Q: What is the target?

A: It is small nuclear ribonucleoprotein Sm D2 from Parabasalia, or possibly one domain of it. The binder is a 73-residue minibinder. All structures and outcomes here come from computation, with no experimental measurement.

Q: Here are the starting sequences.

Target: MTEDPQPEDSMEPSEMTNLQTGPMAPIVKAVYDKEPLLIALRSNRKLYGYIKAVDRHWNMILEHVIEITPTPAKPGQPAAAPIQRRINRLFLRGDNVICIYPNPKPIENSA

Binder: QSLFYYFLKFALEILKGYSPSVRKTFIKIIKIMMSDGDDEDDEEDGEVEIDLDDEEVDILIFLMFLFYYFYLQ

This is the structural model for those sequences.
Amino acid sequence: MTEDPQPEDSMEPSEMTNLQTGPMAPIVKAVYDKEPLLIALRSNRKLYGYIKAVDRHWNMILEHVIEITPTPAKPGQPAAAPIQRRINRLFLRGDNVICIYPNPKPIENSA
Amino acid sequence: QSLFYYFLKFALEILKGYSPSVRKTFIKIIKIMMSDGDDEDDEEDGEVEIDLDDEEVDILIFLMFLFYYFYLQ
């Protein structure tokens, strides 16, 4: 195959520089500061934990995760408590993420 | 030139120095990263629980970064 020059003019330096000012900037700051985050998933679950690594596709390595799964209540029955599960480390594909909340409420262990 | 093939050989050779669990976890993550969202049947496809120590996680992160460089180019 002939070696063709690749057009690289679509890769602009200003776009690379703007990663620090884009929508990921608060998330990158939380990763650096080791602050917990609350991550809402498409499966109606939430993850409370710390991001160890994230890329621009929102693929993540999470640590010290508490998975919060709601328990649906039927009419006429009392609502059941959500299920919490601890996960030491978790890889999460970015397509699963609806939104990320910085500064979440601490998980209540025992008052 | 298939740089991705050389990356896979390189990665698997490095992972021989670690437990088989590291290699299994790496392969699972790579398969998920190669999937372009055709998998909507379960959340299991987009999540991998990692039961490895700190050094093993660090090598996984390093290899995932290289995978991104070689595959998503």

Where is the site?

A: It lies mostly on the target's strands. Binder residues 46 to 52 run alongside target R89 to R93, and two binder helices cover target F91 and the surface around K52.

Q: I'm tempted to drop L52A+V57M. Would I miss a better binder?

A: No, predicted binding is about the same. A52 keeps the backbone hydrogen bond to target R89, which needs no particular side chain. M57 still touches R89 but leaves target K52, and binder D58 loses its salt bridge to K52, at no evident cost. The starting design remains the incumbent, the best so far.

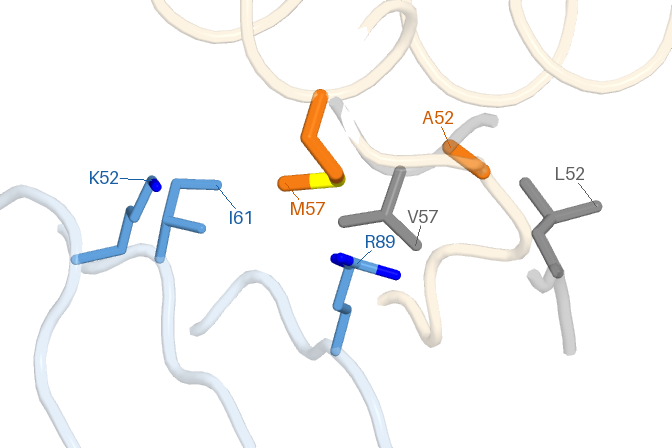
L52A+V57M near target K52, I61 and R89, with old side chains gray, new ones orange and target residues blue. Dashes in these pictures mark polar contacts in a single prediction; the text follows the consensus of the predictions, so the two can differ.

Q: After E47Y+D53A, how well does it bind?

A: Less well than before, the predictions suggest. On the binder's strand, E47 forms a salt bridge with target R45, though it sits near the like-charged E67. Tyrosine hydrogen-bonds to both and adds contact with target L41 and L90, but gives up the charge pairing, which may matter more. Position 53 only grazes target R89 either way.

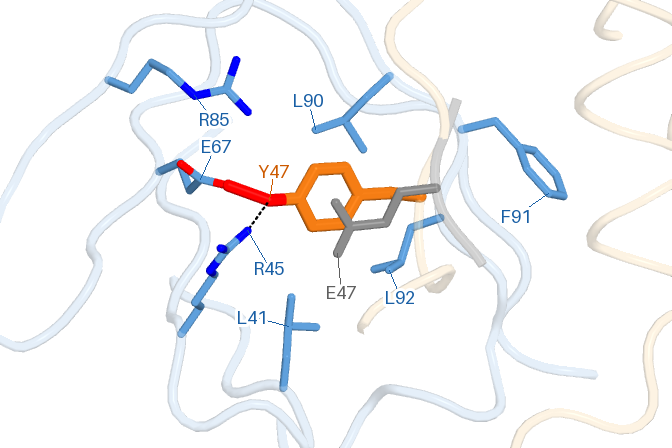
E47Y among target L41, R45, E67 and L90.

Q: How does S35E+E49S alter recognition?

A: Predicted recognition worsens. Loop residue 35 keeps its backbone hydrogen bond to target R93 but loses the side-chain one. On the strand, serine is too short and neutral to replace E49's salt bridge to target R85, and only brushes I87. Either loss could be responsible.

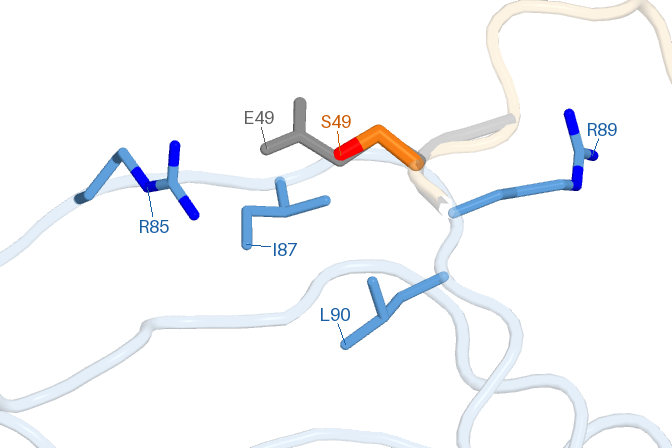
E49S beside target R85 and I87.

Q: Would skipping F4L+Y6K cost me a better binder?

A: No, it is expected to bind about the same. Both positions lie in the binder's first helix, without lasting target contact before or after.

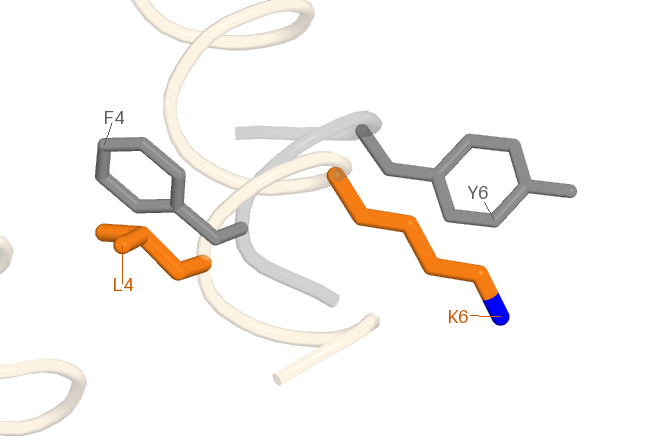
F4L+Y6K, with no target residue close enough to draw.

Q: How well does it bind with E43K+E47Q?

A: Modelled binding is far weaker, and no reliable bound arrangement emerges. Binder E43, in a loop, and E47 both meet target R45. Making one positive and the other neutral plausibly spoils the attraction to that arginine.

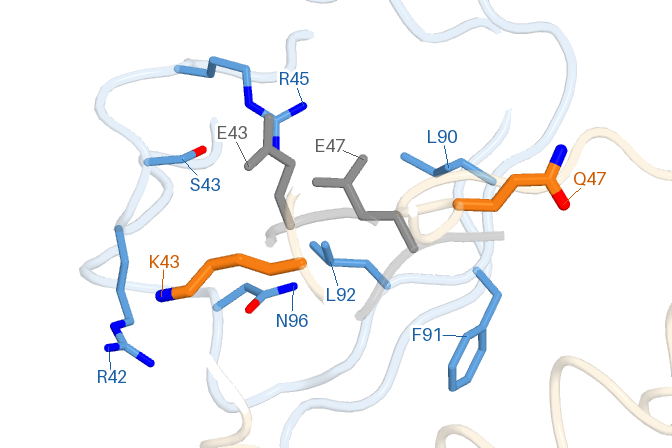
E43K+E47Q laid onto the incumbent's pose near target R45 and L92.

Q: What does F7Y+D45Q do to recognition?

A: Predicted recognition improves, making this the incumbent. Loop residue 45, previously without a steady partner, gains a backbone hydrogen bond to target N96, while Y7 stays off the interface. In the third helix, binder F65 gains contact with target V54 and D55, and binder Y68 hydrogen-bonds to D55. The helix may seat better, but neither mutation can be credited alone.

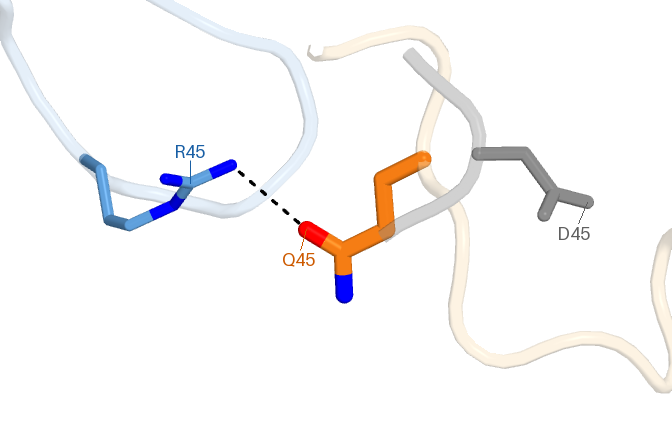
D45Q near target R45.

Q: Would I miss anything by dropping R23A+E44S?

A: No, predicted binding is about level with the incumbent's. Position 23 in the second helix and 44 in the loop hold no steady target contact in either form.

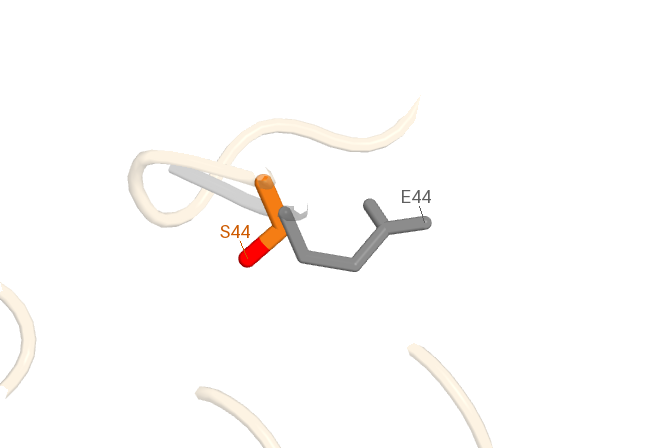
E44S, with no target residue close enough to draw.

Q: How does the binder fare after G46V+E49D?

A: Its predicted binding is weaker. V46 keeps the backbone pairing with target R93 and adds contact with R93 and N96, though valine could restrict the loop. D49 retains the charge but, one carbon shorter, loses the salt bridge to target R85. Reach may matter here.

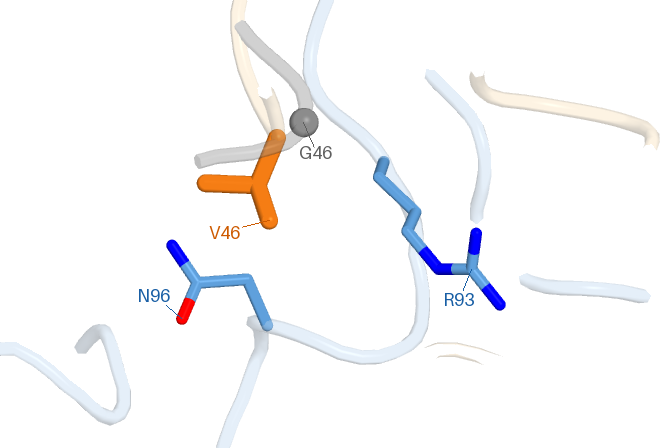
G46V beside target R93 and N96.

Q: How does Y18P+F65I change recognition?

A: It is predicted to worsen. F65 rests against target E15, A53, V54 and D55, whereas isoleucine holds none of them. Binder I61 also leaves target A53, and binder Y68 leaves H57. Beta-branched isoleucine may suit this helix poorly, or proline may disturb the loop at 18, away from the target.

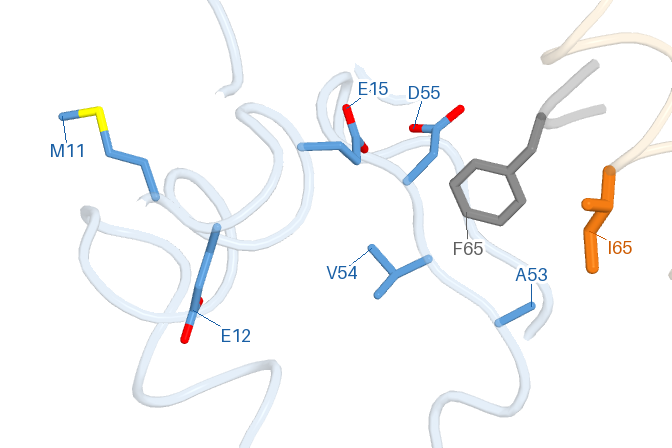
F65I near target E15, A53, V54 and D55.

Q: I'm tempted to drop D54W+Y68K. Would that be a loss?

A: No, predicted binding falls sharply. In the third helix, W54 touches target E63 and R89 but forfeits the salt bridge to R89. K68 pairs with target E15, abandoning tyrosine's hydrogen bonds to D55 and N59 and its contact with H57. Binder F65 also leaves target V54 and D55, so both ends of the helix seem to lose their hold.

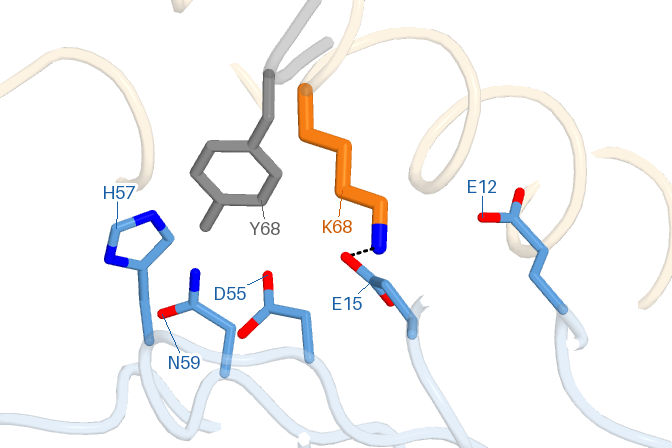
Y68K near target E15, D55, H57 and N59.

Q: After E47L+E49H, how well does it bind?

A: It is predicted to do less well than the incumbent. L47 lies against target L90 and L92, and H49 hydrogen-bonds to R85 while still touching I87. Both of the strand's salt bridges are gone, however, and these substitutes apparently cannot compensate.

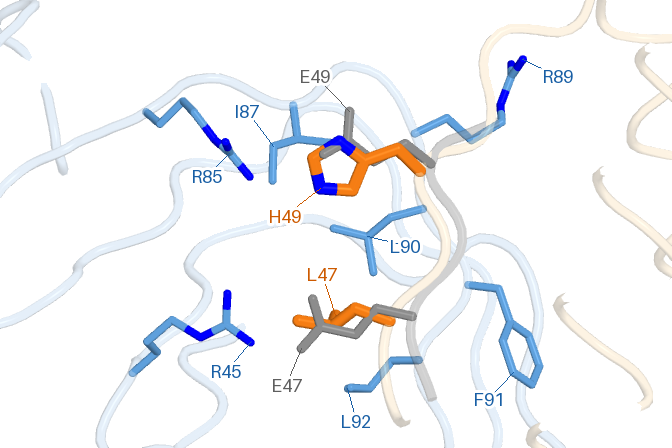
E47L+E49H near target R45, R85, I87 and L92.

Q: How does D58G+I61Q alter recognition?

A: Predicted recognition declines. Glycine removes the salt bridge to target K52 and tends to loosen helices. Q61 still meets target A53 and I61 but leaves K52, placing a polar group on a largely nonpolar patch. The bridge vanished harmlessly with L52A+V57M, so helix stability or packing seems the likelier cause.

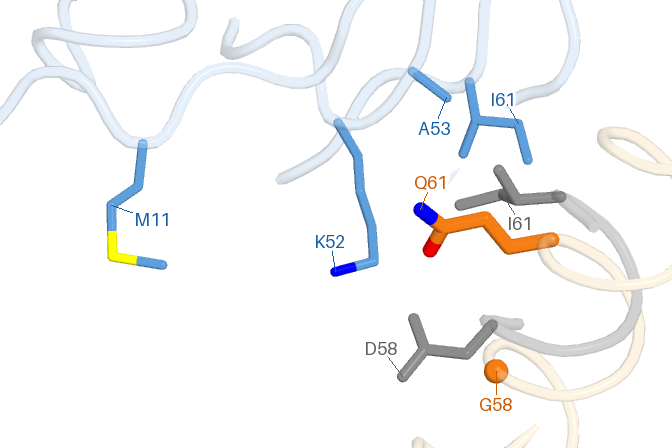
D58G+I61Q beside target K52, A53 and I61.

Q: Would omitting E47D+D54E mean missing a better binder?

A: No, it is expected to bind less well, although both charges are conserved. D47 still pairs with target R45, while the longer E54 switches from target R89 to K52. Losing the R89 bridge is a plausible cause, but the shorter residue at 47 could contribute.

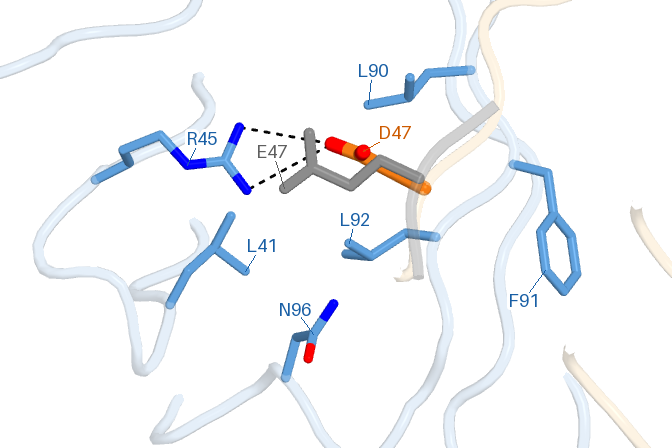
E47D near target R45, L90 and L92.

Q: How well does it bind after F62Y+F65L?

A: It is predicted to bind better, so it becomes the incumbent. Y62, in the third helix, has no steady target contact. L65 merely skims target V54 and D55, and binder Y68 loses its hydrogen bond to D55, so the contacts don't explain the gain. Leucine favors helices more than isoleucine does, which might distinguish this from F65I, but the accompanying mutations differ too.

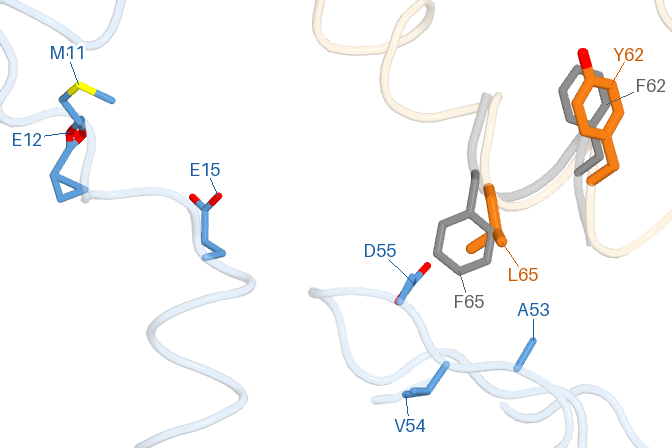
F62Y+F65L near target E15, V54 and D55.

Q: What happens to recognition with M33R+I50L?

A: It is predicted to worsen greatly. R33, in the second helix, still touches target F91 and gains a salt bridge to D55. L50 keeps its backbone pairing with target R89 and adds contact with I61 and L90. Binder G46 loses a hydrogen bond to target N96. Despite the added contacts, a charge and a reshaped side chain may fit poorly around F91.

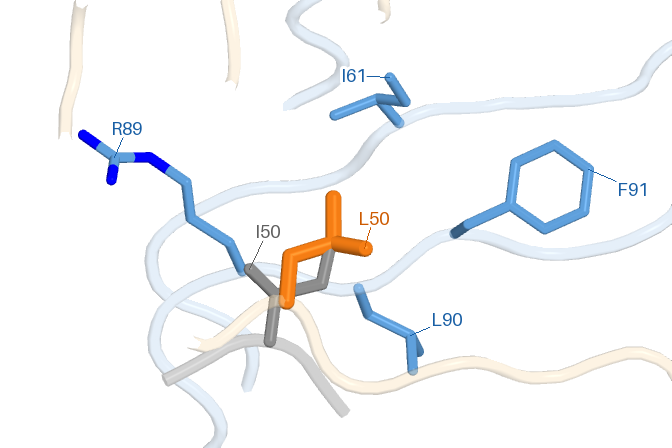
I50L among target I61, R89, L90 and F91.

Q: Would I lose a better binder by dropping M33R+L66K?

A: No, predicted binding declines. R33 again touches target F91, but binder I32 loses that ring and G46 again loses target N96. K66, in the third helix, only brushes target E8. The repeated decline suggests that arginine disturbs the nonpolar cluster at F91.

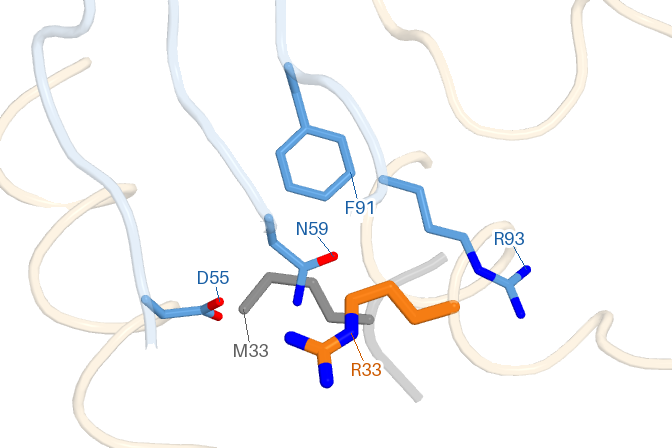
M33R near target D55, F91 and R93.

Q: After E44S+L66K, how well does it bind?

A: Computed binding improves, and this design becomes the incumbent. Neither position has steady target contact before or after, so the contacts offer no explanation. E44S made no difference alongside R23A, which hints at L66K without isolating it.

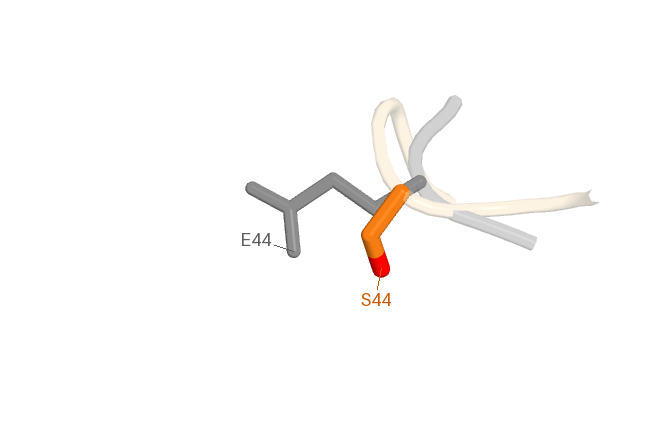
E44S, with no target residue near enough to show.

Q: How does L52I+E55P alter recognition?

A: Predicted recognition worsens greatly, and the binder shifts. I52 keeps its backbone bond to target R89, and position 55 has no steady contact. Yet R89 loses binder D54 and V57, pairing with D58 instead, and binder I61 leaves target K52. Since position 52 tolerated alanine, proline distorting the third helix is a reasonable guess, though isoleucine's branching could also matter.

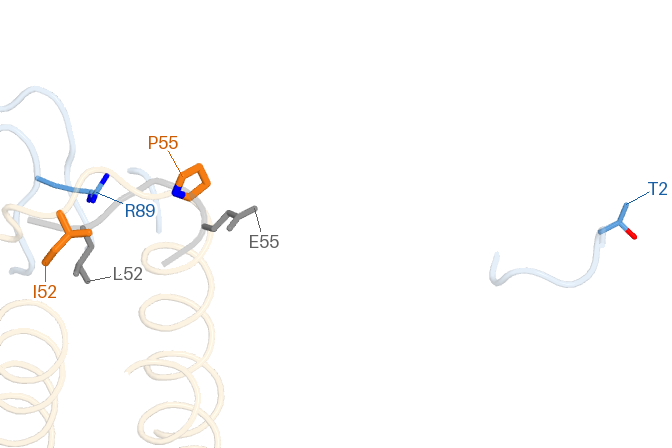
L52I+E55P near target T2 and R89.

Q: Which design is best overall?

A: The one carrying F7Y+D45Q, F62Y+F65L and E44S+L66K. It is predicted to bind far better than the start, with a confidently modelled interface.

Final binder: QSLFYYYLKFALEILKGYSPSVRKTFIKIIKIMMSDGDDEDDESQGEVEIDLDDEEVDILIYLMLKFYYFYLQ

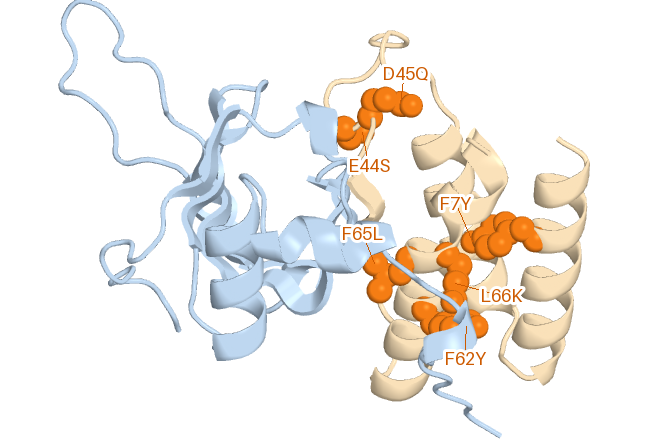
The final complex, with the target pale blue, the binder pale orange and changed side chains as orange spheres.

Q: What does this target want from a binder?

A: The predictions favor backbone pairing from binder G46, V48 and I50 to target R93, F91 and R89. Nonpolar binder I29, I32, M33, V48, I50 and M64 surround F91. Acidic side chains of the right length meet the target's arginines: E47 with R45, E49 with R85 and D54 with R89. The third helix does best with nonpolar I61 against target A53 and I61, leucine at 65, and Y68 by target H57 and N59.

Although the mutations come in pairs, the predictions argue against replacing those acids, putting arginine at 33, or introducing glycine or proline into the third helix. Extra contacts alone are a poor guide, since the favored changes lie at the interface's edge or away from it and leave its core residues intact.